A binder for this site on the ribonuclease VapC from Solirubrobacterales faced a problem of mixed chemistry. Across several helices and the loops between them, oily side chains lay among charged and polar groups. Burying the oily ones can favor binding, but burying a polar group costs energy unless a new partner replaces the water it loses.

The target sequence: MGVALLDSSVVIAFLNGDDALHRAADRTVREVAREHGLAVSAVTIAEVLTGAKLGHHDETIMRRFLSEIVGARFPVEEQVAERAAELRAANRALRTPDALILATGDLHADVVVTGDAGWAKVRDVGCAIVAIDG

The starting binder, a nanobody: QVQLVETGGGLVQAGGSLRLSCAASGNISSNYNMGWFRQAPGKQRELVAAITVSGFIVYADSVKGRFTISRDNTKGSVYLQMNSLKPEDTAVYYCAAFGISLHRPADYYWGRGTQVTVSS

The two are predicted to dock like this:
């Protein structure tokens, strides 16, 4: 069984019917979950829990989703940071949080699922990138 | 406008059961996460159970195995079946409809609350 890494936009869209991408996220996550374990980067955890701590959403719901549905949570170790630096050097517009998530995908996953269609254009990523479409 | 109406609260002996109902206006129950929160005197409001638009269900640890949340999108209703009630479950129970957001405070819509009192 492979590994599918979700970014924060996909997690939010999957959990929120008011999100314009909800139906696409729901379809895509369920499809990839048939053959992949779901995973997130620690960067994604930081992003979604920041919103919870600011009161933008319920922290208990998010923590349960991360613990019960997401089978793996990858730390940002030095190998990930080094890979992210290589991706940023090859893609000068790529921001560090995105590079860390993509580097996590490159090192630990078969596919990265994202709400940012621009990630499909990122050069030198070694895993598949699936953008949720609206 | 979102309106939430709770029914089913009351007084019950420990070990007993109650069923809470929450009616939501319009298509809110299909477009929002729905849940039950409770607040005991002197404590902060806490999540009891929720069901997300994706069908993911969450329970607080203290009620898992005893309470069951369910949703009827045809009627726009959310239910909380509460079994094996304990005095510690005594609280005002609030129905809520809410979103999840990274970038702005999510809108929360609250009912007026219904008292549940569990006598020992």
């Amino acid at each position: 069984m492979g590994v599918a890494l979700l970014d924060s936009s996909v997690v939010i869209a999957f959990l929120n019917g008011d999100d314009a991408l909800h139906r696409a996220a729901d379809r895509t996550v369920r499809e990839v979950a048939r053959e992949h374990g779901l995973a997130v980067s620690a960067v994604t955890i930081a992003e979604v829990l920041t919103g919870a701590k600011l009161g933008h959403h319920d922290e208990t719901i998010m923590r349960r989703f991360l613990s019960e549905i997401v089978g793996a949570r990858f730390p940002v170790e030095e190998q990930v940071a080094e890979r992210a630096a290589e991706l940023r050097a090859a893609n000068r517009a790529l921001r560090t949080p995105d590079a860390l998530i993509l580097a996590t995908g490159d090192l630990h996953a078969d596919v990265v699922v994202t709400g940012d269609a621009g990630w499909a254009k990122v050069r030198d990523v070694g895993c598949a990138i699936v953008a949720i479409d609206g | 406008q979102v309106q939430l109406v709770e029914t089913g609260g009351g007084l019950v002996q420990a070990g007993g059961s109650l069923r809470l109902s929450c009616a939501a206006s319009g298509n809110i129950s299909s477009n929002y996460n729905m849940g039950w929160f409770r607040q005991a005197p002197g404590k902060q409001r806490e999540l009891v159970a929720a069901i997300t638009v994706s069908g993911f269900i969450v329970y607080a640890d203290s009620v898992k195995g005893r309470f069951t949340i369910s949703r009827d999108n045809t009627k726009g209703s959310v239910y909380l079946q509460m079994n094996s009630l304990k005095p510690e479950d005594t609280a005002v129970y609030y129905c809520a409809a809410f979103g999840i957001s990274l970038h702005r405070p999510a809108d929360y819509y609250w009912g007026r609350g219904t008292q549940v009192t569990v006598s020992s």

All structures here were computed, so read every effect on binding as a prediction and never as a measurement. Residues are numbered sequentially along each chain, without an antibody numbering scheme. Each candidate carried mutations in the binder's recognition loops, the CDRs, and was compared with the template, the best design up to that point.

## Candidate 1

We begin with Asn31→Ile in CDR1, Val58→Ala in CDR2 and Arg104→Glu in CDR3. The starting nanobody had no reliable placement on the target, so the old residues had no assignable contacts. Following these mutations, predicted binding was enhanced, and this candidate became the template.

Ala58 rested against target Ile61 and Arg64, Ile31 grazed target Gly17 and Asp18, and Glu104 brushed target His56. Such modest contacts did not reveal which mutation mattered.

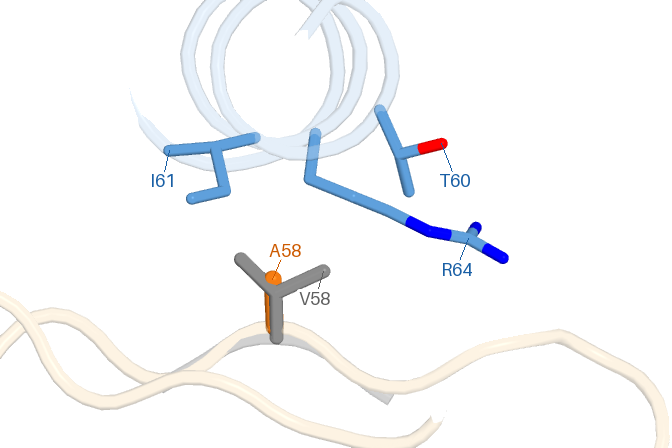
Val58→Ala beside target Thr60, Ile61 and Arg64, with the old side chain gray, the new one orange and target residues blue. Here and below, any dashes link polar atoms that lie close in one sampled model; only those that persist from model to model count as bonds in the text.

## Candidate 2

Next came Ala58→Met, Ser101→Ala and Tyr108→Lys. Ala58 had leaned on target Ile61 and Arg64, Ser101 had skimmed target His56 and His57, and Tyr108 had hydrogen-bonded to the backbone of target Asp58. Modeling suggested that the trio loosened binding relative to the template.

No dependable complex emerged. Methionine may have been too long for its space, or lysine a poor substitute for tyrosine's rigidly positioned hydroxyl.

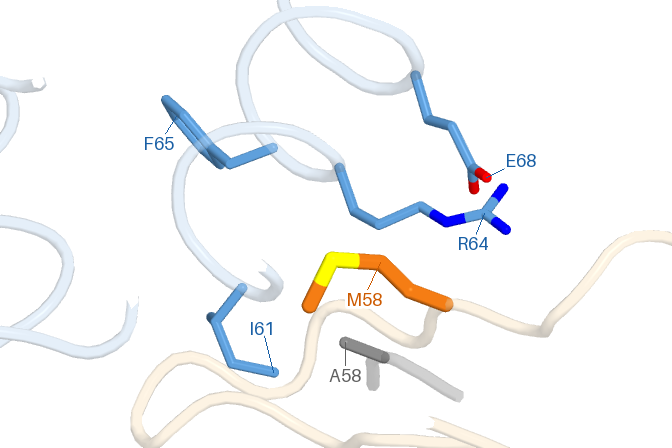
Ala58→Met near target Ile61, Arg64, Phe65 and Glu68.

## Candidate 3

This candidate combined Phe56→Asp in CDR2 with Phe98→Trp and Ser101→Arg in CDR3. Phe56 had lain against target Arg64, Phe65 and Ile69, Phe98 against target Ile61, and Ser101 lightly against target His56 and His57. After these mutations, the binder was expected to show a large loss in affinity.

Its placement became uncertain. Aspartate would put a charge against oily side chains, while tryptophan and arginine added bulk; any of these could have contributed.

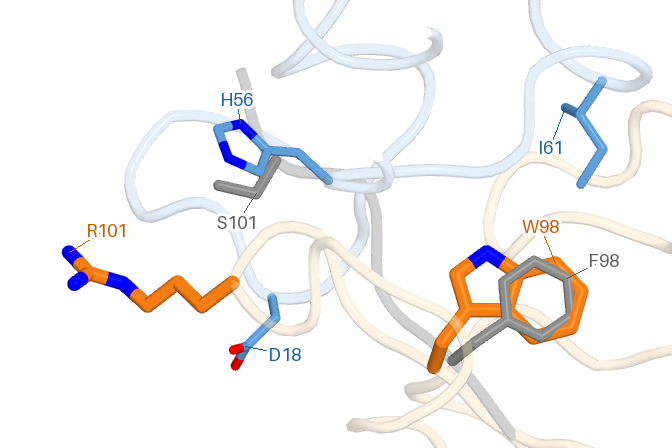
Ser101→Arg and Phe98→Trp laid onto the template's pose, with target Asp18, His56 and Ile61.

## Candidate 4

Here the mutations were Thr52→Ser, Phe56→Glu and Leu102→Ile. Thr52 had just reached target Leu15 and Ile61, and Phe56 had covered target Arg64, Phe65 and Ile69. Leu102 had met target Ile12 while its backbone hydrogen-bonded to target His56. Our model estimated that the combination greatly diminished binding.

New contacts could not be assigned. Glutamate might seem a natural partner for target Arg64, but it would also approach target Glu68 and give up the ring's packing. The subtler mutations may have mattered too.

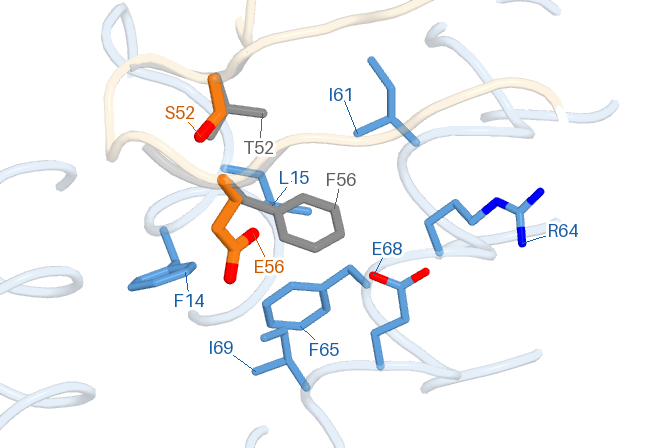
Phe56→Glu and Thr52→Ser laid onto the template's pose, with target Leu15, Ile61, Arg64, Phe65 and Glu68.

## Candidate 5

Phe98→Val, made alone, replaced the ring that sat against target Ile61. Following this mutation, predicted binding was sharply reduced.

The binder no longer settled into a clear position. Valine is still hydrophobic, so the likely problem was size and shape: it may have fallen short of target Ile61 or left CDR3 poorly supported.

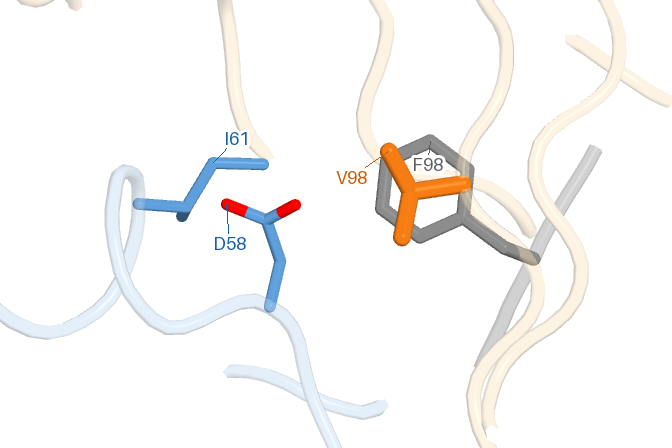
Phe98→Val beside target Asp58 and Ile61.

## Candidate 6

Gly99→Ala added a methyl group where CDR3 passed lightly by target Asn16 and His57. The modeled complex suggested that binding was essentially unchanged.

Alanine made the same faint contacts, so the methyl apparently fitted without adding useful packing. The template kept its glycine.

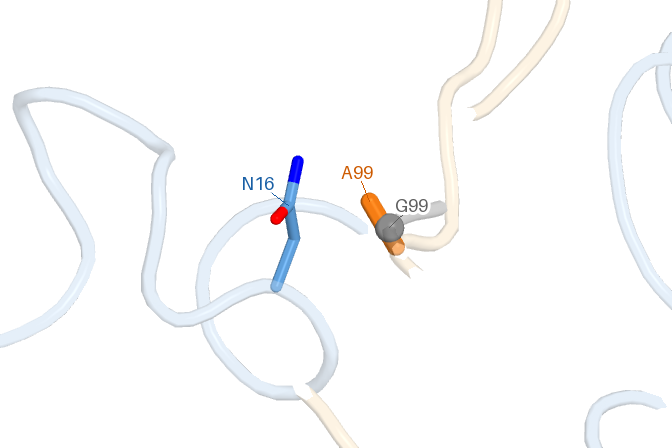
Gly99→Ala beside target Asn16.

## Candidate 7

Now take Phe56→Glu, Ser101→Asn and Tyr108→Asp. The old residues had, respectively, packed against target Arg64, Phe65 and Ile69, grazed target His56 and His57, and hydrogen-bonded to the backbone of target Asp58. After these mutations, a steep loss in affinity was predicted.

No convincing arrangement was found. Two aromatic rings had become acids, each near an acidic target residue, so lost packing and repulsion were both plausible.

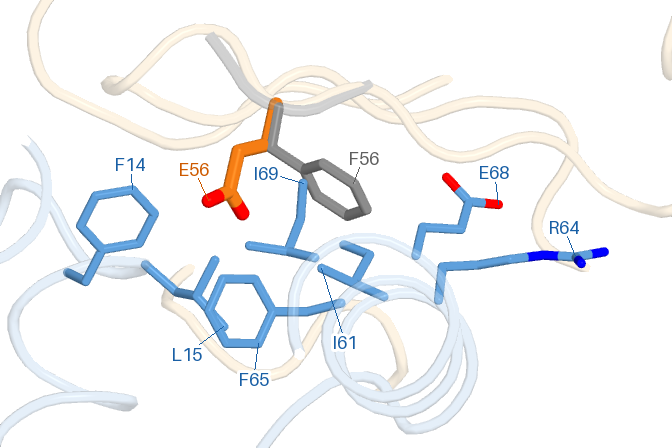
Phe56→Glu laid onto the template's pose, with target Arg64, Phe65, Glu68 and Ile69.

## Candidate 8

Phe56→Glu was then joined by Asn33→Trp and Tyr108→Leu. Phe56 had occupied the patch around target Phe65, while Asn33 and Tyr108 had hydrogen-bonded to the backbones of target Leu15 and Asp58, respectively. Our model estimated that binding was severely diminished.

The complex was again unresolved. Leucine's side chain cannot hydrogen-bond and tryptophan is far bulkier than asparagine, so both backbone links may have gone along with the Phe56 packing.

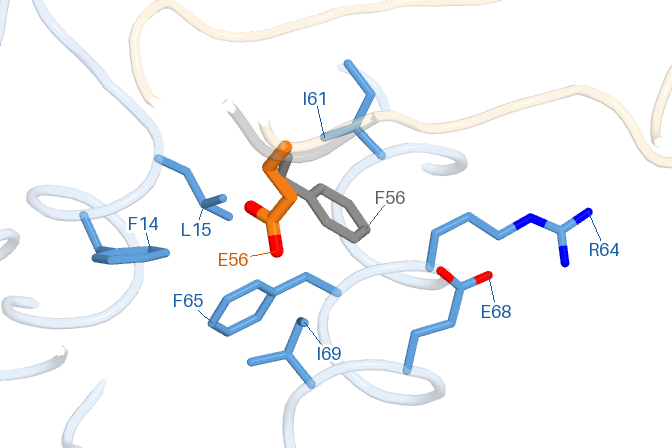
Phe56→Glu laid onto the template's pose, facing target Phe14, Leu15, Phe65 and Ile69.

## Candidate 9

This candidate carried Ala58→Gly, Ile100→Pro and Tyr108→Arg. Ala58 had touched target Ile61 and Arg64, and Tyr108 the backbone of target Asp58. Ile100 had nestled against target Leu15 and His57, with a backbone hydrogen bond to target Asn16. Following these mutations, computed binding was greatly reduced.

There was no trustworthy structure to inspect. Proline lacks a backbone NH and restricts loop shape, which could have disturbed the bond to target Asn16, though it was not tested alone.

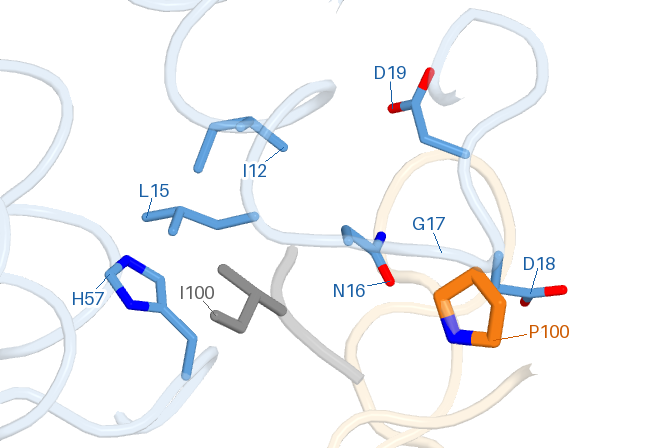
Ile100→Pro laid onto the template's pose, with target Ile12, Leu15, Asn16 and His57.

## Candidate 10

Pro105→Thr changed a CDR3 residue whose ring rested on target His56. Modeling suggested that this single mutation loosened binding.

The binder's position became ambiguous. Proline probably offered both a compact surface for the histidine and a backbone constraint that threonine could not reproduce.

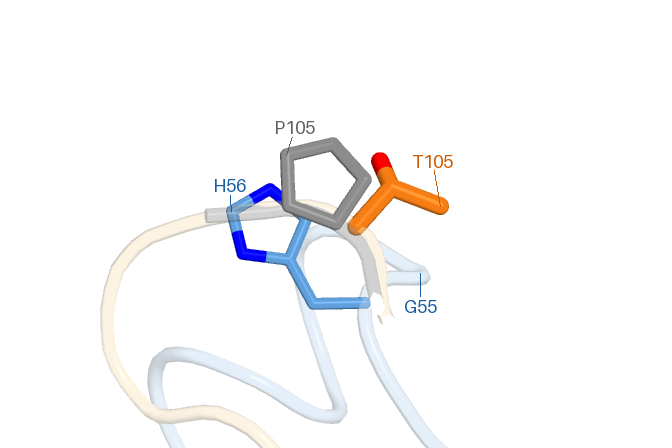
Pro105→Thr beside target Gly55 and His56.

## Candidate 11

Ile100→Phe was also made alone, at the residue that packed against target Leu15 and His57 and bonded through its backbone to target Asn16. After this mutation, the binder was predicted to show a large gain in affinity, and it became the template.

Phenylalanine kept those contacts and reached on to target Ile61 and Met62, apparently filling hydrophobic space that isoleucine had left open. Elsewhere, binder Leu102 gained packing with target Ser8, while binder Lys64 lost a salt bridge to target Glu68.

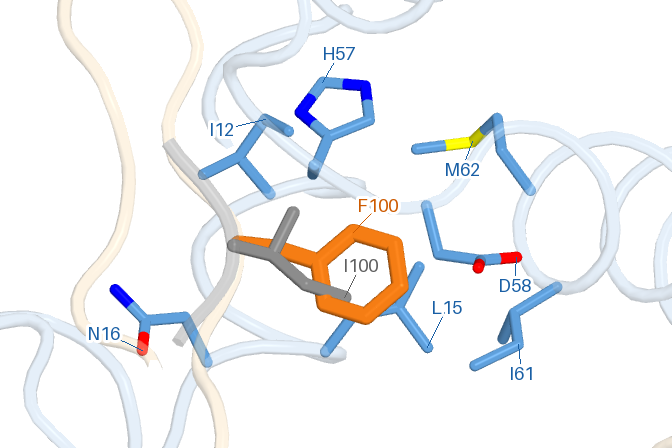
Ile100→Phe among target Leu15, Asn16, His57, Ile61 and Met62.

## Candidate 12

Glu104→Arg restored the starting residue at a position whose backbone now hydrogen-bonded to target His56. Our model estimated that this greatly diminished binding.

No secure placement remained. Arginine can make the same backbone bond, so the contacts did not explain the result.

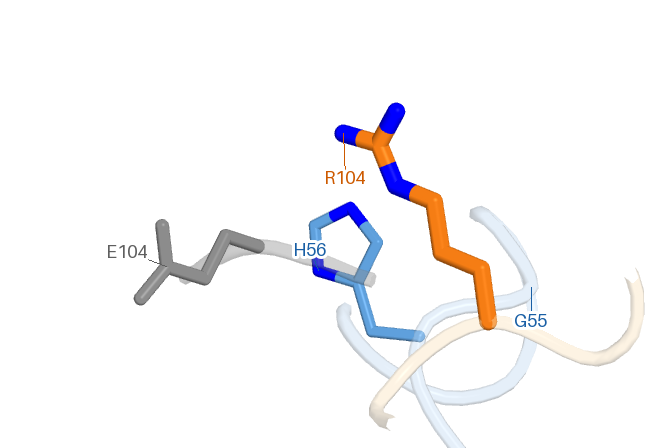
Glu104→Arg laid onto the template's pose, with target Gly55 and His56.

## Candidate 13

Next were Phe56→Leu, Tyr59→Arg and Ser101→Thr. Phe56 had spanned target Arg64, Phe65, Glu68 and Ile69, while the backbones of Tyr59 and Ser101 had hydrogen-bonded to target Arg64 and His57, respectively. Following these mutations, predicted binding fell steeply.

The new interface could not be defined. Leucine may have covered less than the flat ring did, and the added arginine may have been repelled by target Arg64.

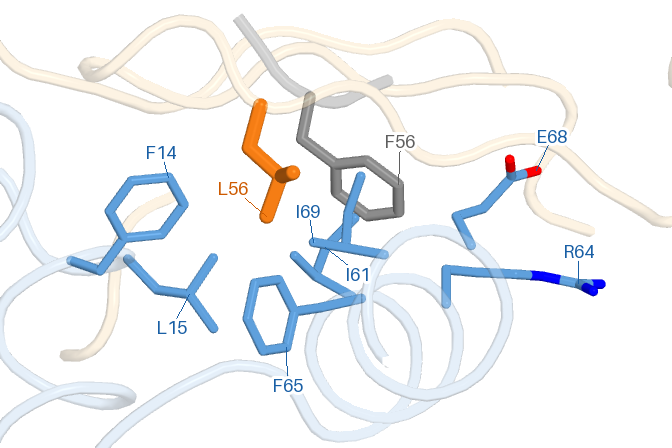
Phe56→Leu near target Arg64, Phe65, Glu68 and Ile69.

## Candidate 14

Consider Tyr32→Phe, Asn33→Leu and Phe98→Met. Tyr32 had brushed target Asp18, Asn33 had hydrogen-bonded to the backbone of target Leu15, and Phe98 had pressed on target Ile61. Modeling suggested much looser binding than the template's.

Without a reliable complex, the cause remained an inference. Leucine could not supply asparagine's side-chain hydrogen bond, and flexible methionine may have replaced the rigid ring poorly.

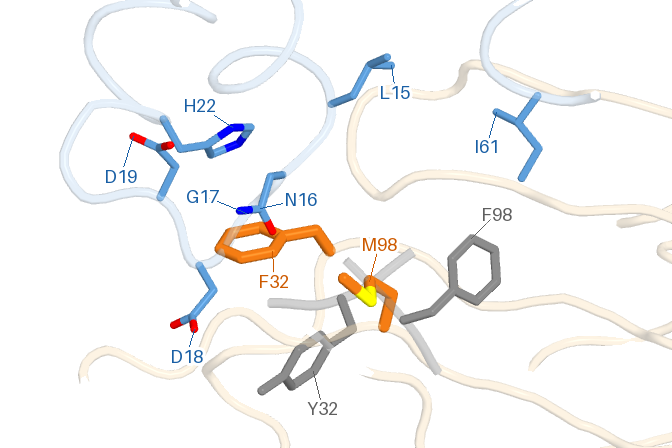
Tyr32→Phe and Phe98→Met laid onto the template's pose, with target Leu15, Asp18 and Ile61.

## Candidate 15

This candidate brought together Ser54→Val, Phe100→Ile and Tyr108→Arg. Ser54 had packed on target Phe14 and hydrogen-bonded to its backbone, as well as to target Asp26 and Arg30. Phe100 had contacted target Leu15, Asn16, His57, Ile61 and Met62, and Tyr108 the backbone of target Asp58. After these mutations, a large loss in affinity was expected.

The binder found no clear footing. Returning to isoleucine presumably surrendered the extra packing, and valine removed a hydroxyl from polar surroundings.

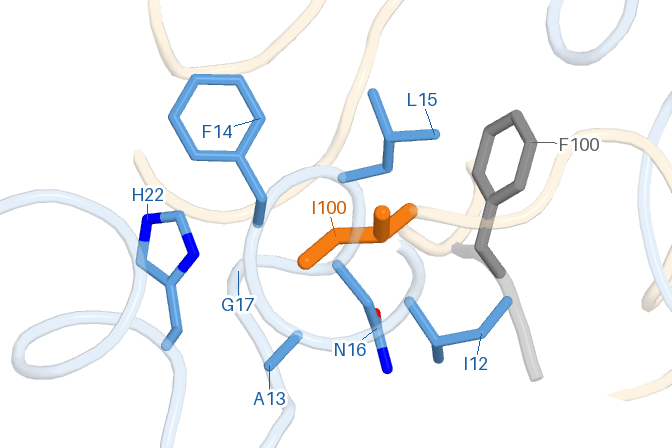
Phe100→Ile laid onto the template's pose, with target Ile12, Leu15 and Asn16.

## Candidate 16

Phe98→Trp, this time alone, enlarged the ring against target Ile61. Our model estimated that it sharply diminished binding.

No credible complex formed. Since smaller valine had also fared badly, this position seemed to need a close match to phenylalanine's size and shape.

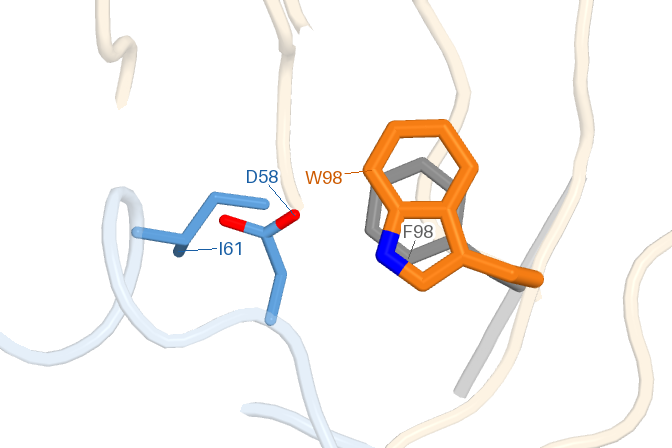
Phe98→Trp beside target Asp58 and Ile61.

## Candidate 17

Phe98→Trp was next combined with Ala106→Gly and Tyr108→Trp. Phe98 had met target Ile61, Ala106 had made a backbone-to-backbone hydrogen bond with target His56, and Tyr108 had bonded to the backbone of target Asp58. Following these mutations, predicted binding was greatly reduced.

Placement was again uncertain. Tryptophan at 98 could have accounted for this by itself, so we learned little about its companions.

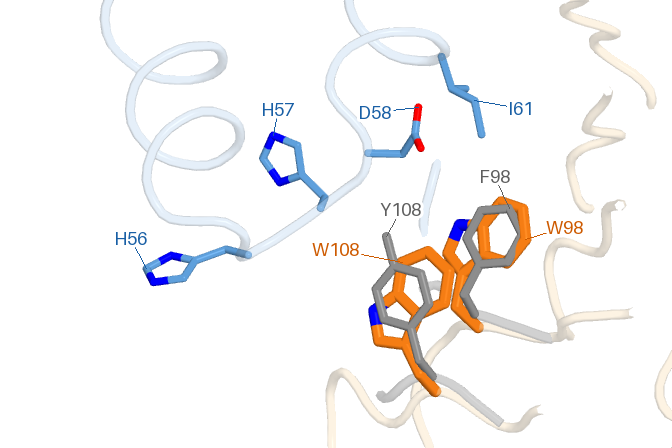
Tyr108→Trp and Phe98→Trp laid onto the template's pose, with target His56, His57, Asp58 and Ile61.

## Candidate 18

Here the mutations were Thr52→Val, Ala58→Val and Glu104→Arg. Thr52 had skimmed target Leu15 and Ile61, Ala58 had rested on target Ile61 and Arg64, and the Glu104 backbone had bonded to target His56. The modeled complex suggested tighter binding, and this candidate became the template.

Val52, with a methyl in place of threonine's hydroxyl, packed against target Leu15. Val58 and Arg104 kept their predecessors' contacts. Better hydrophobic packing by CDR2 was a plausible reason, though neither valine was tested alone. Arg104 had been strongly unfavorable by itself, so its effect apparently depended on context.

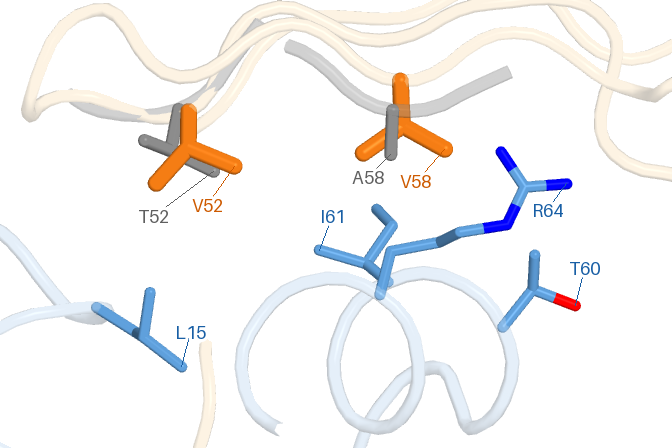
Ala58→Val and Thr52→Val beside target Leu15, Thr60, Ile61 and Arg64.

## What the target wanted

The best design overall was candidate 18: QVQLVETGGGLVQAGGSLRLSCAASGNISSIYNMGWFRQAPGKQRELVAAIVVSGFIVYADSVKGRFTISRDNTKGSVYLQMNSLKPEDTAVYYCAAFGFSLHRPADYYWGRGTQVTVSS

Positions 58 and 104 had returned to their starting residues, leaving Asn31→Ile, Thr52→Val and Ile100→Phe. Its predicted binding far exceeded that of the start, with moderate confidence in the interface.

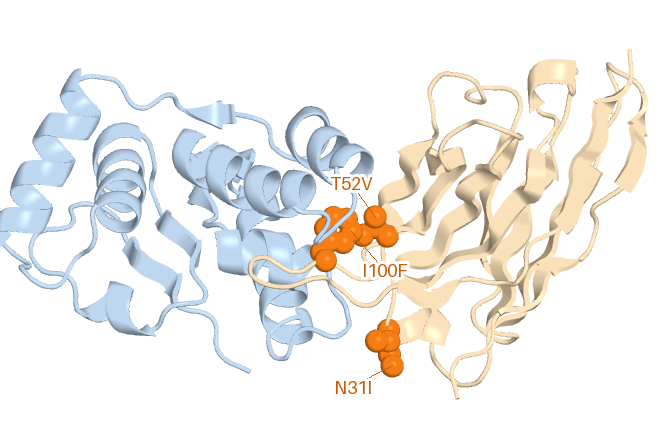
The whole final complex, with the target pale blue, the binder pale orange and side chains that differ from the start as orange spheres.

The predictions favored well-fitted hydrophobic side chains over target Leu15, Ile61, Met62 and Phe65. The clearest evidence was for phenylalanine at binder positions 100 and 98, and for Pro105 against target His56. Binder Val52 and Val58 extended the packing, Ile31 lay on target Asp18, and Leu102 reached target Ile12 and Val48. Phe56 also appeared worth keeping, although it was only replaced alongside other mutations.

Around this core, the models favored polar links that relied heavily on backbone groups. Binder Asn33 and Tyr108 supplied side-chain hydrogen bonds to the backbones of target Leu15 and Asp58, the CDR3 backbone bonded to target Asn16, His56 and His57, and framework Asp61 formed a salt bridge with target Arg64.

The predictions argued against shrinking or enlarging binder Phe98 and against replacing Pro105. More tentatively, they disfavored acids at binder position 56 and the loss of Asn33 or Tyr108, and they left the best charge at 104 dependent on the rest of the binder.